Researcher: The target is a Fis family transcriptional regulator from an unclassified Pseudoalteromonas: MTKTDKKRDKQLRDLLTEMCDGRCKAITGFCWLTHKIDWKSPQKSLTLTLVFATDDELETFLASETRITLEDELVRALKTIGLSPINKAKQLAYDSEQQCQIHHRGNWAKRLK

The starting binder is this nanobody: ELQLVESGGGLVQAGGSLTVSCAASGFTISENPMGWSRQAPGKERELVAAILGSGKTPYADTVKGRFTISRDNAKNTLYLQMNSLKPEDTAMYYCAAILRTVDGGLISKEAYWGQGTQVTVSG

The predicted pose of the binder on its target:
């Protein structure tokens, strides 16, 4: 990563951390958010994964108005650092600790690979 | 192609009962989380009841004990039995489905909703 890429990556991490501590923290079952990005093609390669504790909590969230509001806020925030537009259907993913435990024995490095 | 068609809405007196239905095509309801949401005029849509992947059936506090969600897998149809109806239950009722990926993860392109069925409860 270049010096510029490291600076941009920090901006992205800080933005996502603020989102987690603010909006996401109020969502029942939300645990954490992570991202993957290739700074050679950042806008197309960015993926965000939102992780919930259980499938029940995730399924309830996915059917809620809260999901729509969160996704709009994420897109607006990404725009402030030059990472919009994104394709929500391909670049936003939702998962659970429950599924990671079932399929990967809690190993997120393997599940997110 | 995926389709949800709600029916069974209408006018009912307070204290009465009504069942609304949601006929699904293009997917199997027994394999997917399903739910009912409602939207009253000037208010945000709220989740009323759901059948989750675990089999649990959460209800909104405002309808607990009065509403029952169920499904008939042979007819591929979701139901909401509404008893002891109140004027505050007046709303457009929407059916929702959440689709899963083949690898067991949850990926939603959208929660799918039908066009809704109107339930009006008069005093």
């Amino acid at each position: 990563m270049t010096k510029t890429d490291k600076k941009r990556d920090k901006q992205l991490r800080d933005l996502l951390t603020e989102m987690c501590d603010g909006r996401c923290k109020a969502i029942t079952g939300f645990c954490w958010l992570t991202h993957k990005i290739d700074w050679k093609s950042p806008q197309k390669s960015l993926t965000l994964t939102l992780v919930f504790a259980t499938d029940d909590e995730l399924e309830t969230f996915l059917a809620s108005e809260t999901r729509i509001t969160l996704e709009d806020e994420l897109v607006r925030a990404l725009k402030t650092i030059g990472l919009s537009p994104i394709n929500k259907a391909k670049q936003l993913a939702y998962d659970s600790e429950q599924q990671c435990q079932i399929h990967h024995r809690g190993n997120w490095a393997k599940r997110l690979k | 192609e995926l389709q949800l068609v709600e029916s069974g809405g209408g006018l009912v007196q307070a204290g009465g009962s009504l069942t609304v239905s949601c006929a699904a095509s293009g997917f199997t309801i027994s394999e997917n989380p399903m739910g009912w949401s409602r939207q009253a005029p000037g208010k945000e849509r709220e989740l009323v009841a759901a059948i989750l992947g675990s089999g649990k059936t959460p209800y909104a506090d405002t309808v607990k004990g009065r509403f029952t969600i169920s499904r008939d897998n042979a007819k591929n149809t979701l139901y909401l039995q509404m008893n002891s109806l109140k004027p505050e239950d007046t709303a457009m009722y929407y059916c929702a489905a959440i689709l899963r990926t083949v690898d067991g993860g949850l990926i939603s392109k959208e929660a799918y909703w039908g066009q809704g069925t109107q339930v009006t409860v008069s005093g």

Where do they meet?

Modeller: All the structures and binding outcomes here come from computation, not measurement. Residues are numbered sequentially along each chain, without an antibody scheme.

The nanobody sits against a target helix that presents acidic D56 and E59 beside hydrophobic L58, L62 and A63. In the binder's CDR1 loop, P33 rests against target E59. In CDR2, the G53 backbone hydrogen-bonds to E59, while L52 lies against target D56, S54 hydrogen-bonds to it and K56 forms a salt bridge with it. In CDR3, I98 contacts target E59, L62 and A63, and L106 contacts target L58 and E59.

Researcher: What does S54N do in the binder's CDR2?

Modeller: It ranks lower than the starting design, our baseline. Serine hydrogen-bonds to target D56, whereas the asparagine design cannot be placed reliably. A longer polar side chain may fit less well there.

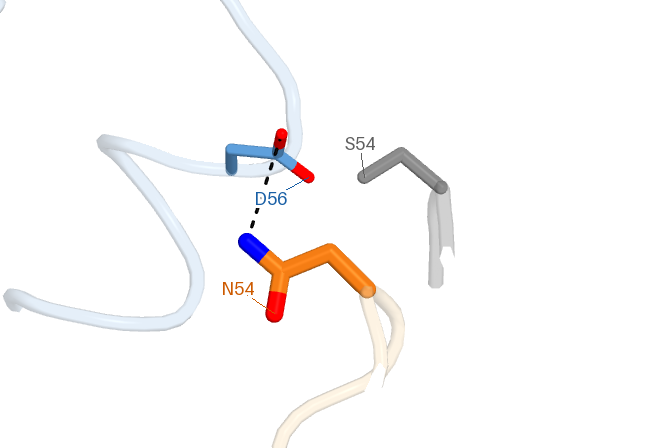
S54N beside target D56, with the old side chain in gray, the new one in orange and target residues in blue. In every panel, a dashed line is a polar contact in that particular model; some don't hold up in repeat predictions, and the text doesn't count them.

Researcher: And S54K, at the same position?

Modeller: That also ranks worse. Lysine could in principle replace the hydrogen bond to target D56 with a salt bridge, but no dependable pose shows this. I infer that serine's size matters more than an opposite charge.

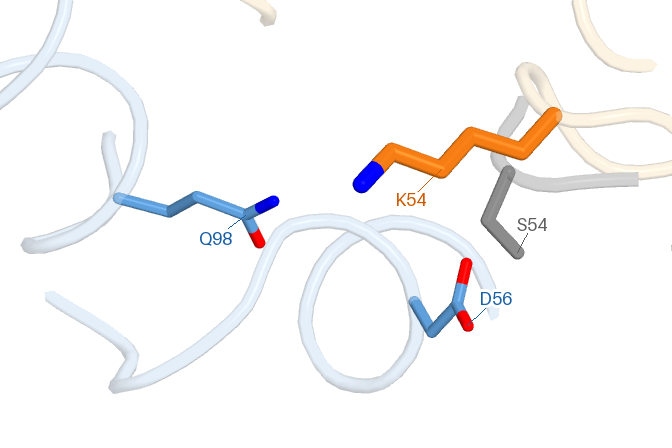
S54K with target D56 and Q98.

Researcher: How about L52Y, also in CDR2?

Modeller: The design ranks below the baseline. Leucine lies against target D56, and a tyrosine ring may be the wrong shape for that space, though its placement is too uncertain to tell.

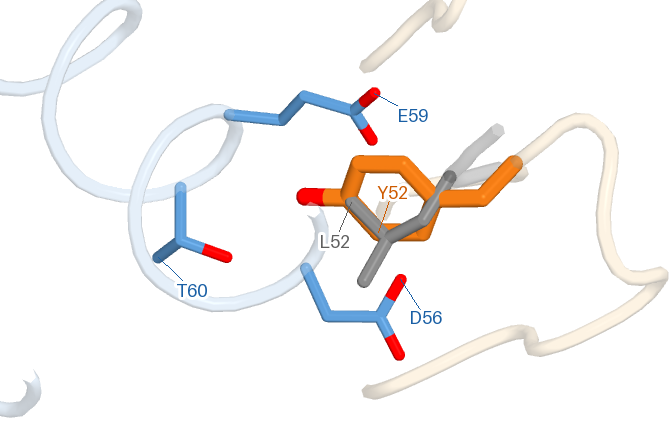
L52Y laid onto the earlier design's pose, with target D56, E59 and T60.

Researcher: What happens with I98M in CDR3?

Modeller: It ranks about the same, so I98 stays. Methionine keeps the contacts with target E59 and L62 but loses A63, which binder framework residue L47 picks up. Binder R100 also gains a salt bridge to target D55, and binder D103 a backbone hydrogen bond to target H103. These added contacts bring no net predicted benefit.

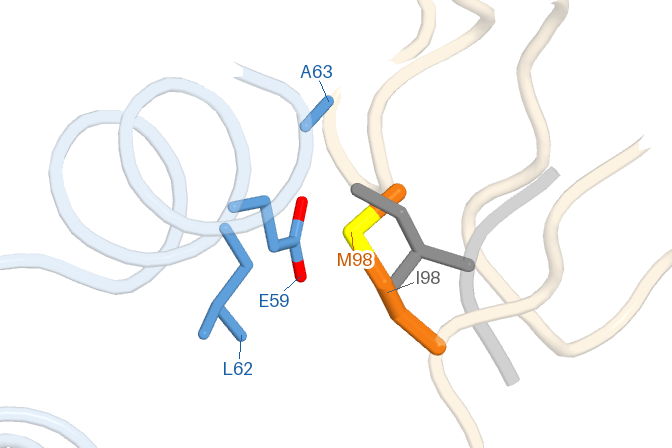
I98M with target E59, L62 and A63.

Researcher: Back in CDR2, how does K56H fare?

Modeller: It ranks roughly level with the baseline, which keeps K56. Histidine is mostly neutral and would be a poor substitute in the salt bridge to target D56, so that bridge may contribute little. The new pose is too uncertain to confirm this.

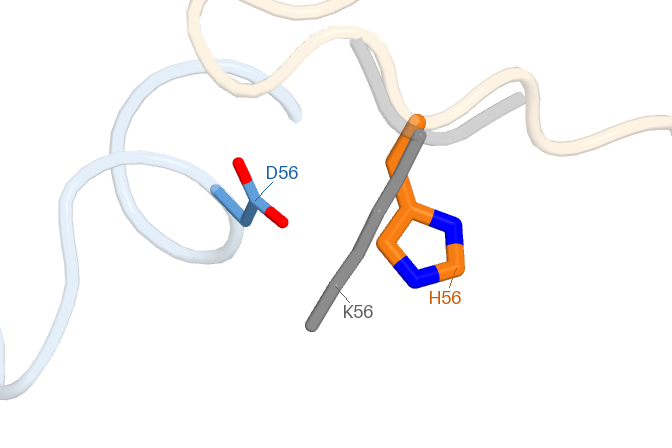
K56H with target D56.

Researcher: What about S108R in CDR3?

Modeller: The ranking hardly moves, and serine stays. Serine only grazes target L62 and R67, while arginine is similarly peripheral near target A93 and Y94. Binder K109 gains a salt bridge to target D55, with no evident reward.

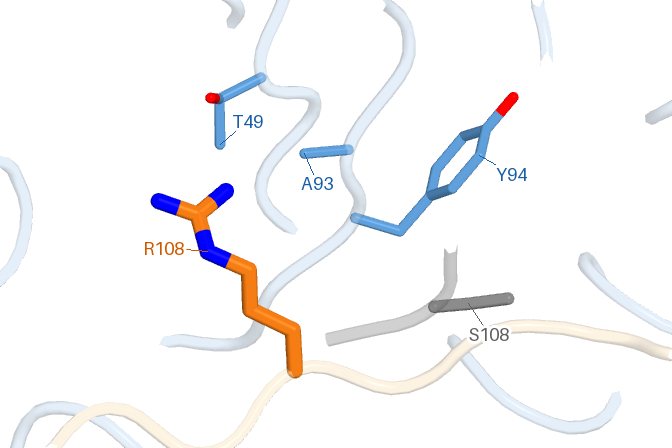
S108R with target T49, A93 and Y94, the old binder laid onto the new pose.

Researcher: And P33H in CDR1?

Modeller: This one ranks worse. Proline rests against target E59, and the histidine design has no trustworthy placement. Proline's compact, rigid ring may help shape the loop against the helix.

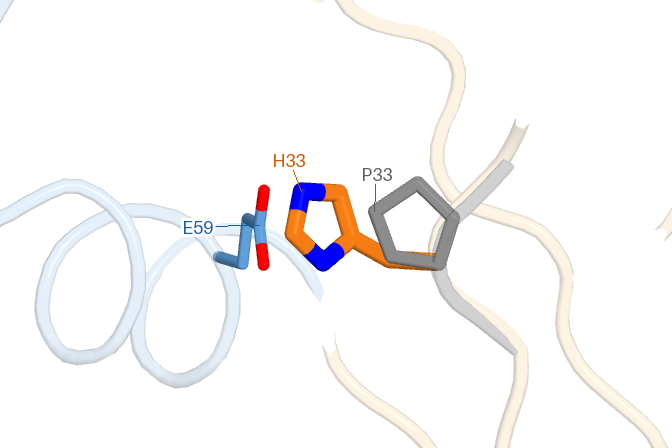
P33H laid onto the earlier design's pose, with target E59.

Researcher: What does L52V do in CDR2?

Modeller: Valine ranks lower than leucine. It is shorter and branches nearer the backbone, so it may not reproduce the contact with target D56, although its pose is unresolved. With tyrosine also disfavored, the position seems sensitive to shape.

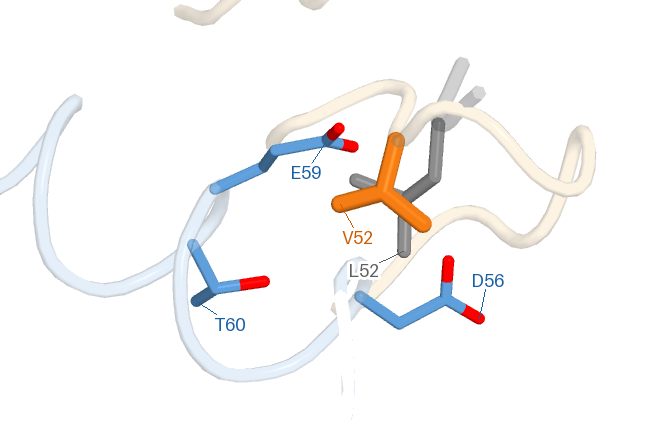
L52V with target D56, E59 and T60.

Researcher: How does K109Y in CDR3 compare?

Modeller: It ranks higher and becomes the baseline. Lysine only brushes target A89. With tyrosine the pose shifts: the ring settles against target L58, L62 and Y94, and the residue makes a backbone hydrogen bond to target R67. Binder I107 also gains a backbone-to-backbone hydrogen bond with Y94, which lies in a target strand. Covering this hydrophobic patch between helix and strand plausibly explains the gain.

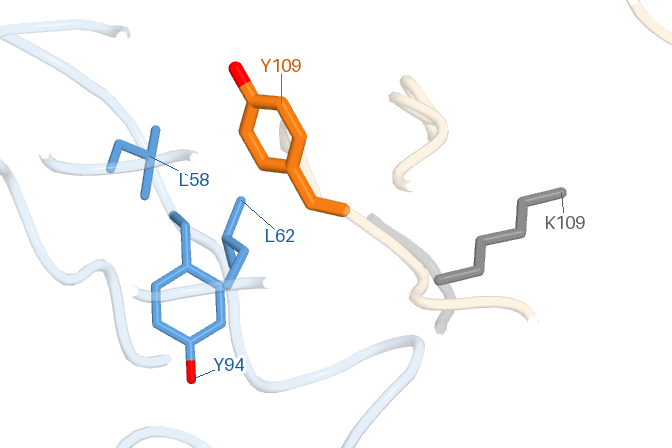
K109Y with target L58, L62 and Y94, the old binder laid onto the new pose.

Researcher: On that baseline, what about L52M in CDR2 together with A111D in CDR3?

Modeller: The pair ranks far worse, and neither mutation is kept from this design. In the baseline, L52 lies against target D56 and E59, and A111 skims target L62 and R67. The new design has no reliable pose, and this comparison alone cannot separate the two effects.

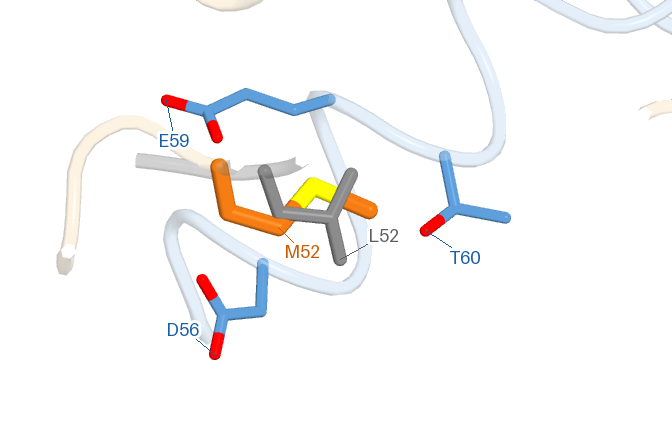
L52M with target D56, E59 and T60.

Researcher: And A111D alone?

Modeller: It ranks better and joins K109Y in the baseline. Where alanine skims target L62 and R67, aspartate has only marginal contact with R67. Attraction between their opposite charges is a reasonable explanation, though no salt bridge appears in this design. The result also points to L52M as the likely liability in the pair, perhaps because flexible methionine lacks leucine's branched shape.

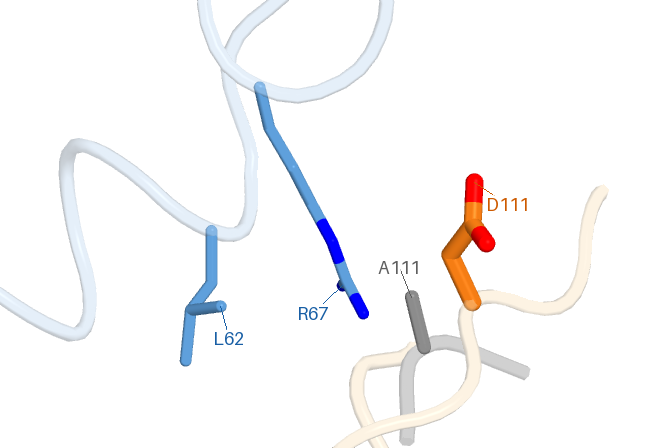
A111D with target L62 and R67.

Researcher: What does S108F do in CDR3?

Modeller: The design ranks far higher and is carried forward. In the baseline, serine hydrogen-bonds to the backbone of target A89. Phenylalanine gives that up and lies across target A89, K90, Q91, L92 and A93, where a loop runs into a strand. This broad contact appears to outweigh both the lost hydrogen bond and a lost contact between binder L106 and target A93. Arginine brings no such gain, but that comparison precedes the pose shift.

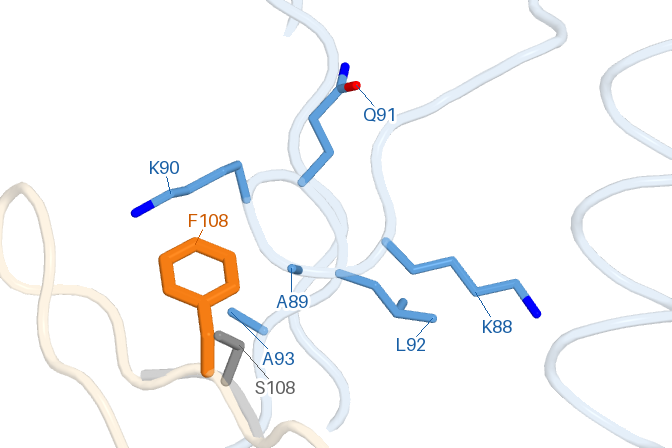
S108F with target K88, A89, K90, Q91, L92 and A93.

Researcher: How do G53T and P58L fare together in CDR2?

Modeller: They rank better, and both enter the baseline. Threonine keeps glycine's backbone hydrogen bond to target E59, adds another hydrogen bond to it and fits against it. At binder position 58, proline scarcely reaches target T60, whereas leucine sits against it. Binder D111 now also forms a salt bridge with target R67. Any of these could help, and neither mutation can be credited alone.

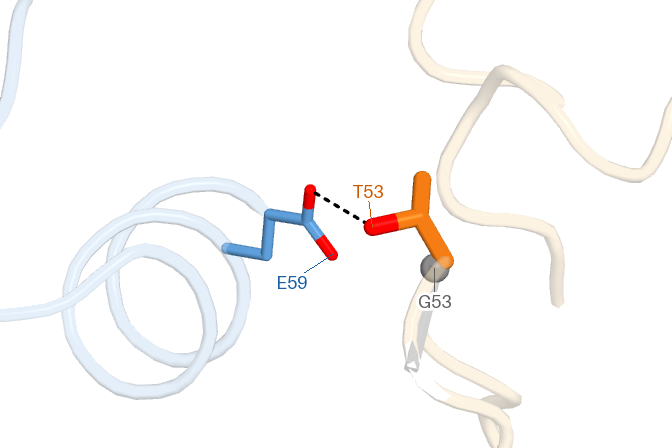
G53T with target E59.

Researcher: What about Y109F in CDR3?

Modeller: It ranks about the same, so tyrosine stays. Phenylalanine preserves the contacts with target L58, L62 and Y94 and the backbone hydrogen bond to R67. That suggests the ring does the work and the hydroxyl adds little.

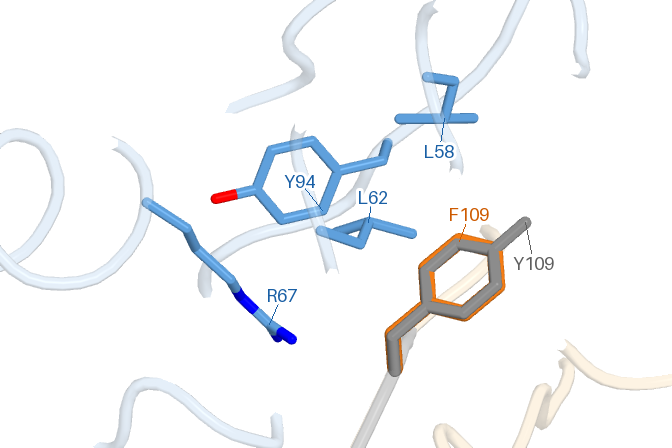
Y109F with target L58, L62, R67 and Y94.

Researcher: And L52S with S54N in CDR2?

Modeller: That combination ranks far below the baseline. Serine at 52 retains leucine's contact with target E59 but loses D56, and binder L58 loses target T60. Asparagine at 54 still hydrogen-bonds to D56, as serine does. Reduced packing against the helix is a likely cause, but S54N alone ranks lower in the starting design, so both mutations may contribute.

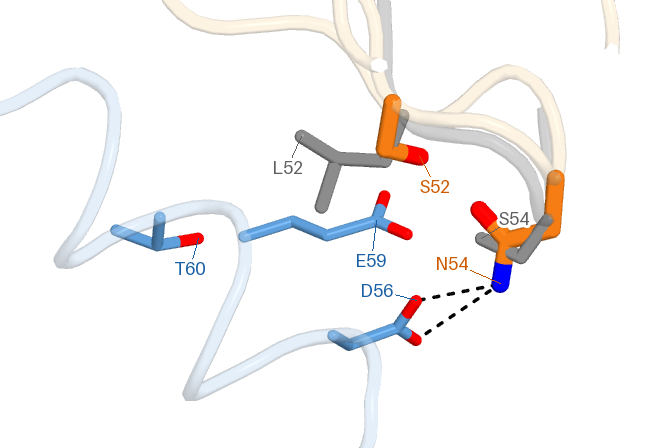
L52S and S54N with target D56, E59 and T60.

Researcher: How does F108Y in CDR3 compare?

Modeller: The ranking is essentially unchanged, and phenylalanine stays. Tyrosine still covers target K90 through A93, losing the A89 contact and adding a hydrogen bond to the K90 backbone. Either aromatic ring seems to suit this surface.

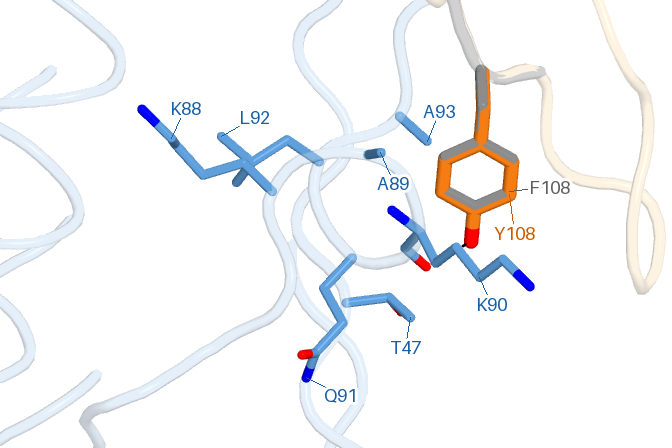
F108Y with target T47, K88, A89, K90, Q91, L92 and A93.

Researcher: Which design is best overall?

Modeller: The one carrying G53T, P58L, S108F, K109Y and A111D. It ranks far better than the start, and its interface is predicted with confidence. Its sequence is: ELQLVESGGGLVQAGGSLTVSCAASGFTISENPMGWSRQAPGKERELVAAILTSGKTLYADTVKGRFTISRDNAKNTLYLQMNSLKPEDTAMYYCAAILRTVDGGLIFYEDYWGQGTQVTVSG

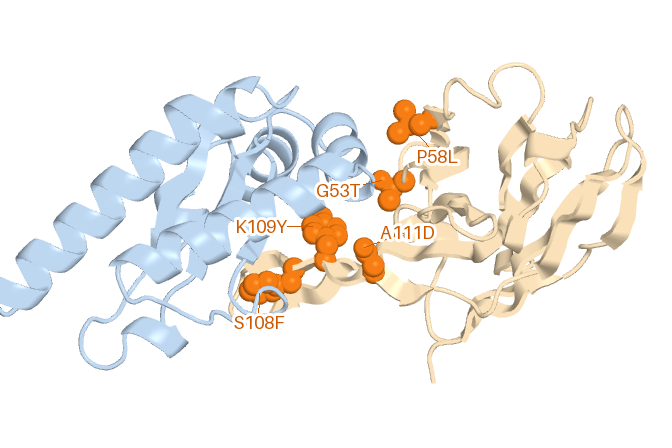
The whole final complex, with the target in pale blue, the binder in pale orange and side chains that differ from the start as orange spheres.

Researcher: What does this target want from a binder?

Modeller: The predictions favor aromatic rings at binder positions 108 and 109, with phenylalanine or tyrosine serving at either. The first lies along the target's loop and strand around K90 to A93, and the second covers target L58, L62 and Y94. Around them, binder I107 pairs with the backbone of target Y94, binder L106 contacts target T47 and A93 in the final model, and an aspartate at binder 111 complements target R67.

Along the helix, they favor a close fit around the acidic residues: binder P33 against target E59, binder L52 against D56 and E59, and a small serine at binder 54 bonding to D56. Binder T53 and L58 are favored as a pair, meeting target E59 and T60. Binder L47 and I98 supply hydrophobic contact around target A63, and methionine is tolerated at 98 in the starting design.

The changes to avoid are histidine at 33, longer polar side chains at 54 and replacements for leucine at 52, where every design with a substitute ranks lower. An extra salt bridge or hydrogen bond does not by itself promise better predicted binding. The clearest gains come with rings that cover target surface while the fit against the helix is preserved.